A protein surface made largely of loops, with prolines and aromatic rings set among charged side chains, poses a mixed chemical problem: a binder must cover the nonpolar groups without stranding the polar ones away from water. Here the surface belongs to a bacterial 3-keto-disaccharide hydrolase domain-containing protein, and the binder is a 121-residue nanobody (VHH).

Target sequence: MSLFTRSAAVLMLATLAGCAGSGGGAPWTTLVDGNSGLDNFVRSGGEANWSSFDGALQANQGGKDPSYLVSKSSYKDFQMRVEFWSSDDANSGVFMRCQETARITDENCYEANIFDQRPDPTYATGAIVKVAAVAQPAPKAGGKWNTYEITAQGDRLVLVLNGQKTVDVRDSKLASGPFALQWGRGTIKFRKVQIRPL

Starting nanobody sequence: DVQLVESGGGLVQPGGSLRLSCAASGFTISDYDMGWFRQAPGKEREFIGSIQGESGKIFYAVSEKGRFTISRDNSKNTLYLQMNSLRPEDTAVYYCAAWGFDPTPNDDPYWGQGTLVTVSS

All structures and effects on binding described here are computed, not measured in a laboratory. Numbering is sequential along each chain and follows no antibody scheme. Each mutant is made from, and compared with, the best design so far, termed the incumbent.

## Mutant 1: F59K

The predicted verdict on F59K, in CDR2, is an impaired binder. The substitution exchanges an aromatic ring for a flexible, positively charged side chain. Neither the starting design nor the mutant can be placed reliably on the target, so contacts cannot explain the difference. The starting design remains the incumbent.

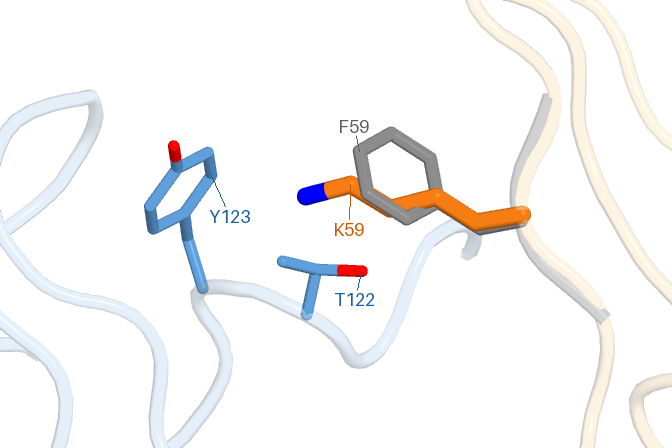
F59K with target T122 and Y123, showing the old side chain in gray, the new one in orange and target residues in blue. These views use one predicted model apiece and draw its polar contacts as dashes; the text counts only contacts that most of the models share.

## Mutant 2: F101D

The substitution modeled here is F101D, in CDR3, and it appears to enhance binding. The nanobody now adopts a defined pose, in which D101 forms a salt bridge and a backbone hydrogen bond with target K130. This pairing plausibly outweighs the cost of lying near the target's like-charged E107. F101D is carried forward.

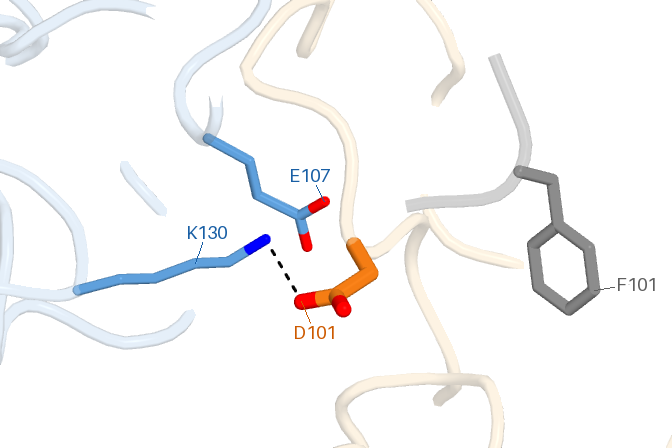
F101D with target E107 and K130.

## Mutant 3: S50R

With S50R, in CDR2, interaction with the target is expected to be disfavored. Serine rests against target D120 and hydrogen-bonds to it, whereas arginine makes a salt bridge there. The pose shifts, however: binder F37 and F47 lose their packing on target P119 and D120, respectively, and binder D33 approaches the like charge of D120. These costs seem to exceed the gains, which include contact between binder F59 and target Q136. The incumbent stands.

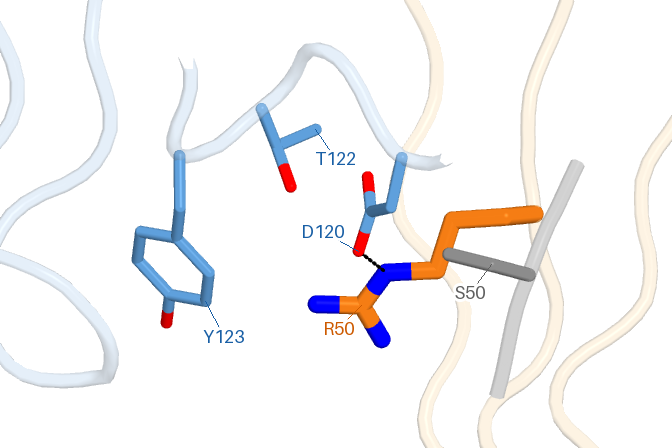
S50R with target D120, T122 and Y123.

## Mutant 4: T104S

The CDR3 mutant T104S is predicted to be neither stronger nor weaker than the incumbent. Threonine lies against target P66, while serine, one methyl group smaller, has no persistent contact. Binder N106 also leaves target K64. These contacts appear to matter little in this pose, and threonine stays.

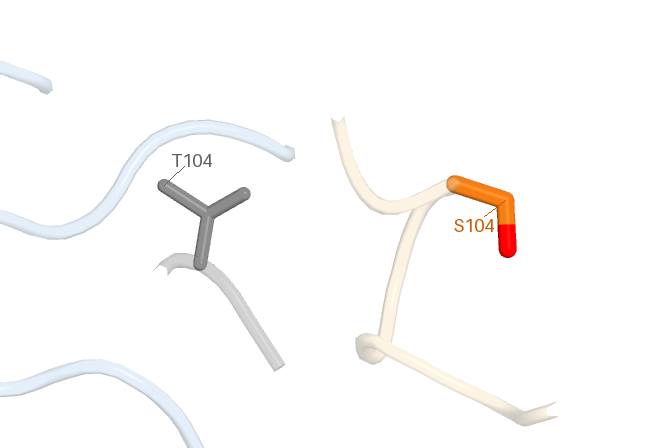
T104S, with no target residue near enough to be drawn.

## Mutant 5: D33Y

After D33Y, in CDR1, the nanobody is predicted to hold the target far more loosely. Aspartate only grazes target R118 and K130, and with tyrosine no reliable pose emerges. Since so little contact is given up, the bulk of the ring is a likelier cause than the loss of aspartate. The substitution is discarded.

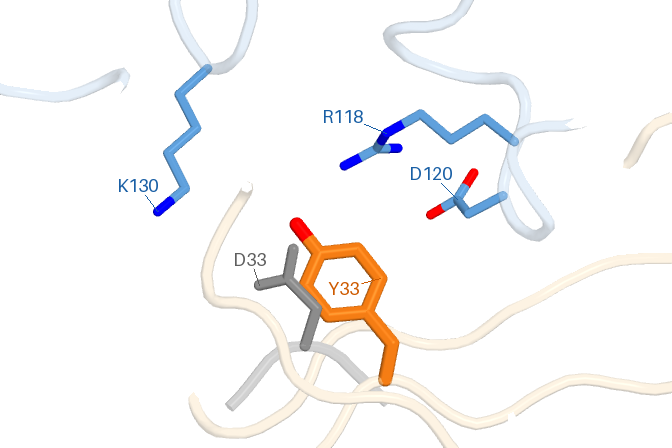
D33Y with target R118, D120 and K130.

## Mutant 6: D101F and T104S

For D101F combined with T104S, the computed verdict is a greatly impaired binder. The incumbent's D101 pairs with target K130 and its T104 touches target P66, but the mutant has no dependable pose. Because T104S alone is roughly neutral, the loss probably stems from D101F, in agreement with mutant 2. Neither substitution is kept.

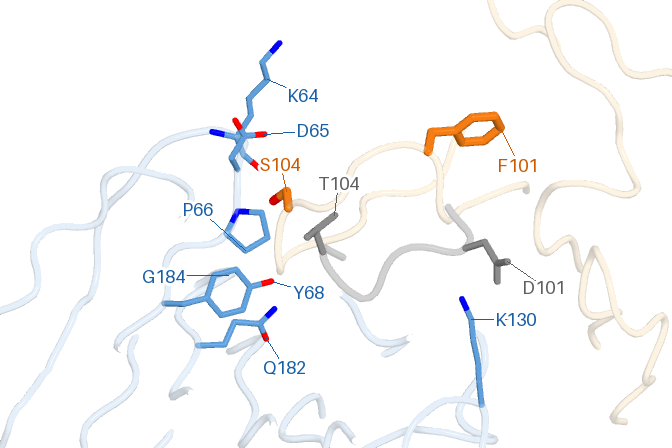
D101F and T104S laid onto the incumbent's pose, with target residues including P66, Y68 and K130.

## Mutant 7: P103S and P105Q

Modeled together, the CDR3 substitutions P103S and P105Q appear to enhance binding. P103 lies against target F95, T105 and D106, with a backbone hydrogen bond to Q182; serine instead hydrogen-bonds to target Y68 and the backbone of I104. At binder position 105, packing against target N91 gives way to a glancing contact with P66. Removing the prolines may let the loop settle differently, but neither substitution can be credited alone. Both are carried forward.

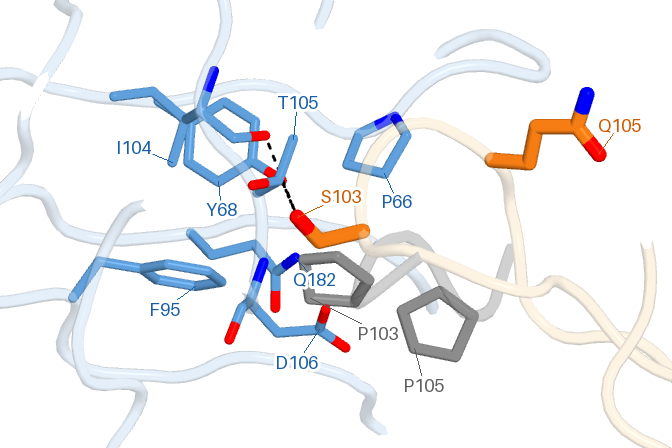
P103S and P105Q with target P66, Y68, F95, I104, T105, D106 and Q182.

## Mutant 8: D33G

With D33G, interaction with the target is predicted to be strongly favored. Glycine gives up the marginal contacts with target R118 and K130 and makes no lasting ones, but the nanobody repositions. Its F37 moves from target P119 to P121, its F47 from D120 to Q136, and its S50 hydrogen bond from D120 to T122. Taken with D33Y, this suggests that a minimal, uncharged residue permits a better fit nearby. D33G joins the incumbent.

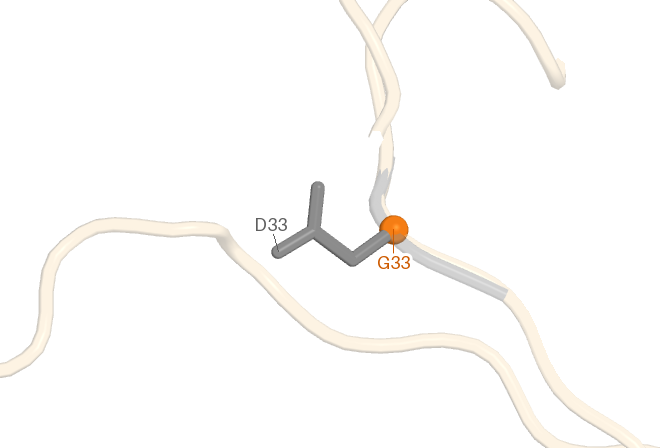
D33G, with no target residue close enough to be shown.

## Mutant 9: W99F

Built from the incumbent, the CDR3 mutant W99F is predicted to be the stronger binder. Phenylalanine preserves tryptophan's packing against target P119 and D120 but forfeits its hydrogen bond to D120. Binder T104 gains contact with target P66 and a backbone hydrogen bond to N91, while binder D101 loses its backbone bond to target K130. The smaller ring may let the loop seat better. W99F is retained.

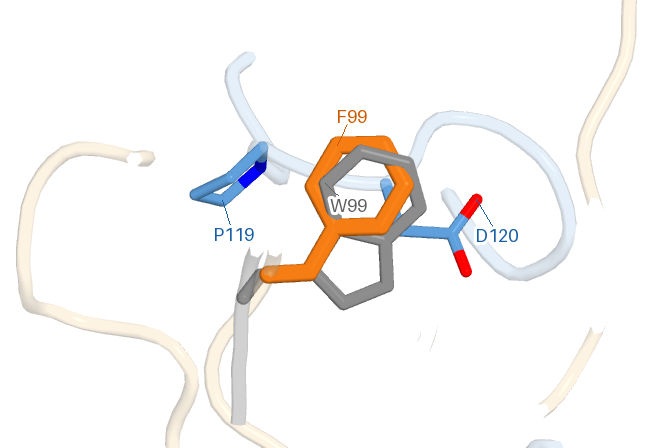
W99F with target P119 and D120.

## Mutant 10: S50G

After S50G, the modeled hold on the target is much looser. Glycine lacks the hydroxyl that bonds to target T122, and the pose shifts. Binder T104 loses its bond to target N91, and binder Q105 its packing on target R118 and P119. A new salt bridge from binder D102 to target R118, offset by proximity to the target's acidic D106, apparently fails to compensate. Serine stays.

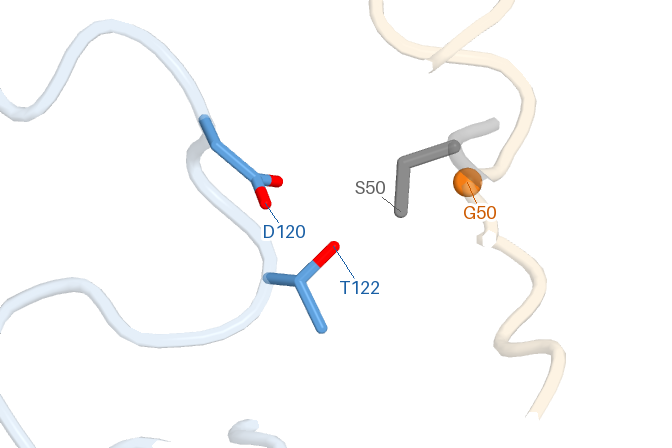
S50G with target D120 and T122.

## Mutant 11: S103G

The predicted verdict on S103G is an equivalent binder. In the incumbent's present pose, serine merely brushes target D106, and glycine does the same. The hydrogen bonds seen in mutant 7 are no longer evident, which may explain why the side chain is dispensable. The incumbent is unchanged.

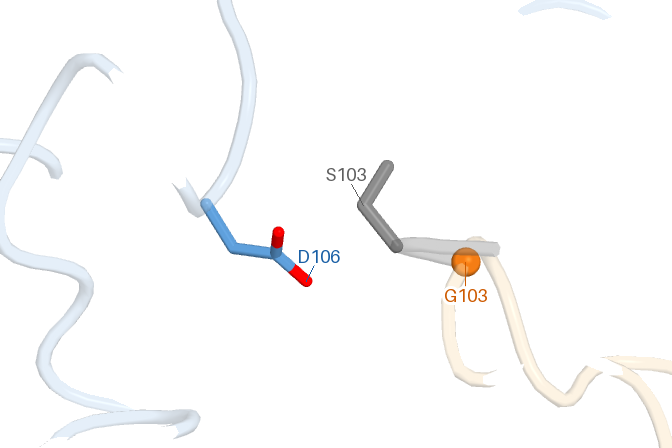
S103G with target D106.

## Mutant 12: F99Q

The substitution modeled in this case is F99Q, and it appears to impair binding severely. The ring that covers target P119 and D120 becomes a flexible polar amide, and the nanobody can no longer be placed with confidence. Aromatic faces pack well against proline, an interaction that glutamine probably cannot replace. Phenylalanine is kept.

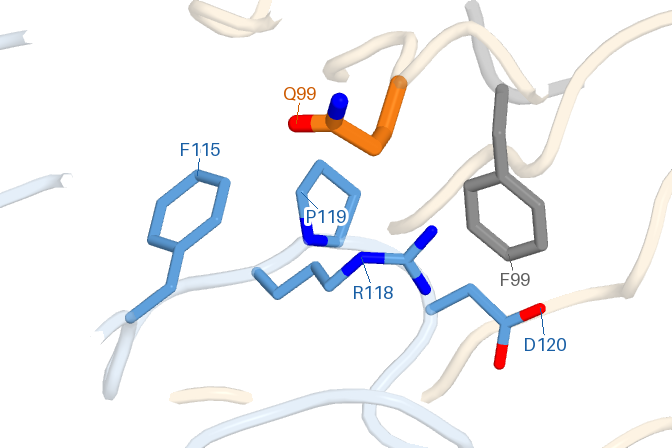
F99Q with target F115, R118, P119 and D120.

## Mutant 13: F99Y

With F99Y, interaction is expected to be disfavored. Tyrosine still covers target P119 and D120, and binder D101 regains its backbone bond to target K130. However, binder T104 parts from target P66, and binder Q105 from target R118 and P119. Like the larger tryptophan ring, the added hydroxyl may disturb the seating of CDR3. The incumbent stands.

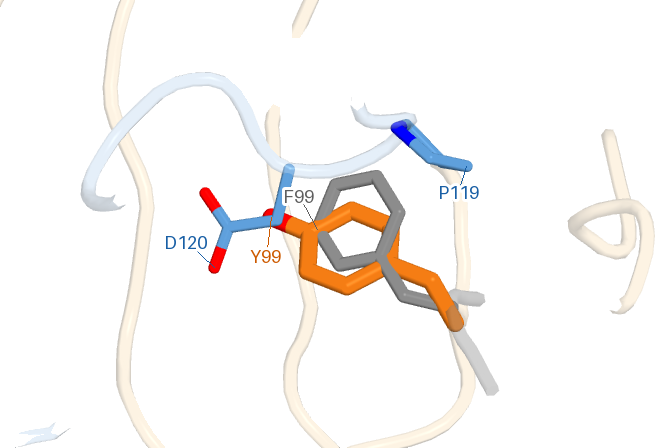
F99Y with target P119 and D120.

## Mutant 14: S50F

The S50F mutant is computed to be a far weaker binder than the incumbent. The hydroxyl that bonds to target T122 is replaced by a large nonpolar ring, and no trustworthy pose results. Alongside arginine and glycine, this suggests that the position needs both small size and a hydrogen-bonding group. S50F is discarded.

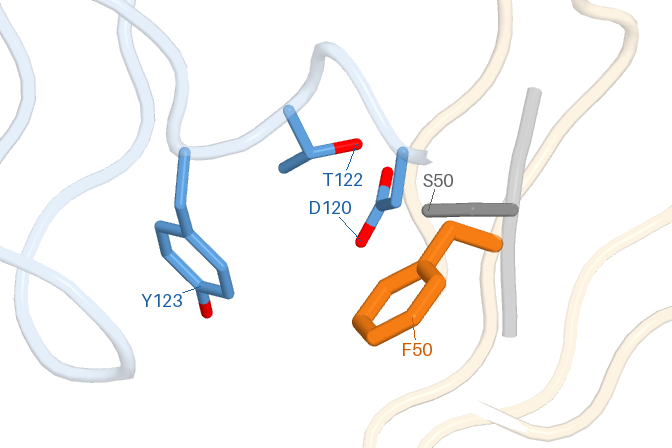
S50F with target D120, T122 and Y123.

## Mutant 15: S50Q and D107L

After S50Q in CDR2 and D107L in CDR3, the nanobody is predicted to hold on far more loosely. Glutamine hydrogen-bonds to target D120 as well as T122, and leucine packs against target F115 where aspartate only skims P119. Yet the pose shifts, binder Q52 moves its hydrogen bond from target D120 to Y123, and binder T104 loses target P66 and N91. Local gains may thus come at the expense of overall fit, although the effects of the two substitutions cannot be separated. Neither is kept.

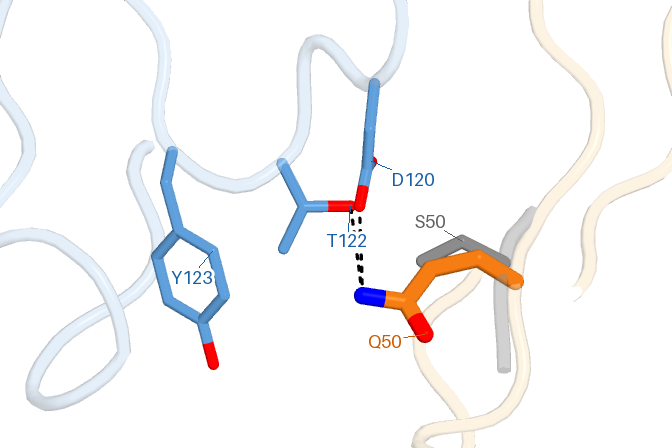
S50Q with target D120, T122 and Y123.

## Mutant 16: E54D

For E54D, in CDR2, the computed verdict is an equivalent binder. Glutamate sits near the like charge of target E107, whereas the shorter aspartate makes no consistent contact. Any repulsion relieved is presumably weak, and E54 stays.

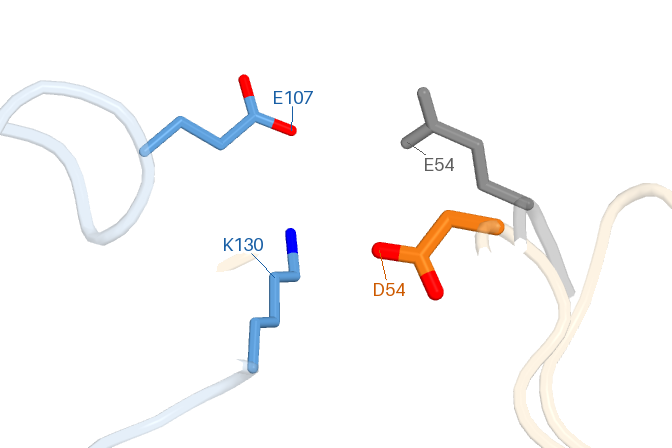
E54D with target E107 and K130.

## The resulting design

The best design overall is mutant 9, which carries D33G, W99F, F101D, P103S and P105Q. It is predicted to bind far better than the starting design, with a confidently modeled interface.

Its sequence: DVQLVESGGGLVQPGGSLRLSCAASGFTISDYGMGWFRQAPGKEREFIGSIQGESGKIFYAVSEKGRFTISRDNSKNTLYLQMNSLRPEDTAVYYCAAFGDDSTQNDDPYWGQGTLVTVSS

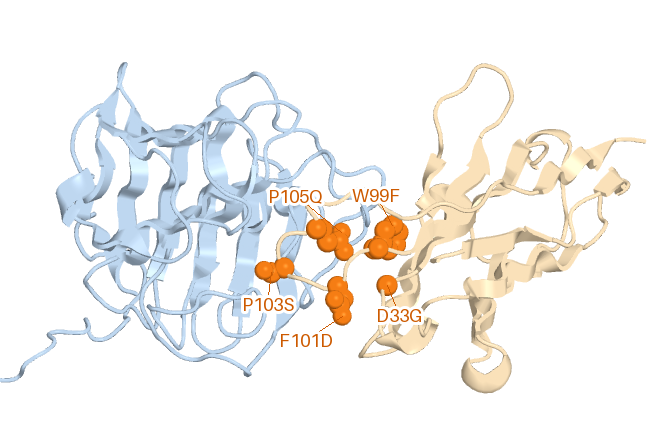
The whole complex, with the target in pale blue, the binder in pale orange and side chains that differ from the start as orange spheres.

The predictions favor a binder that covers the target loop from R118 to Y123 with rings and well-placed polar groups. Binder F99 and P109 lie on target P119, framework F37 and F47 on target P121, and binder F59 on target T122, Y123 and A133. Binder S50, Q52 and Q105 hydrogen-bond to target T122, D120 and the D120 backbone, respectively. Binder T104 and N106 extend the interface to target P66, N91, G184 and R185.

Among the binder residues tried, the predictions prefer phenylalanine at 99, small polar serine at 50 and glycine at 33, with serine and glutamine jointly outperforming prolines at 103 and 105. Aspartate is preferred to phenylalanine at 101, although its salt bridge is not among the best design's steady contacts. Modest trimming at 54, 103 or 104 is tolerated where tested. The changes to avoid are bulk at 33 or 50, loss of the hydroxyl at 50, a larger or more polar residue at 99 and, on less certain structural grounds, lysine at 59.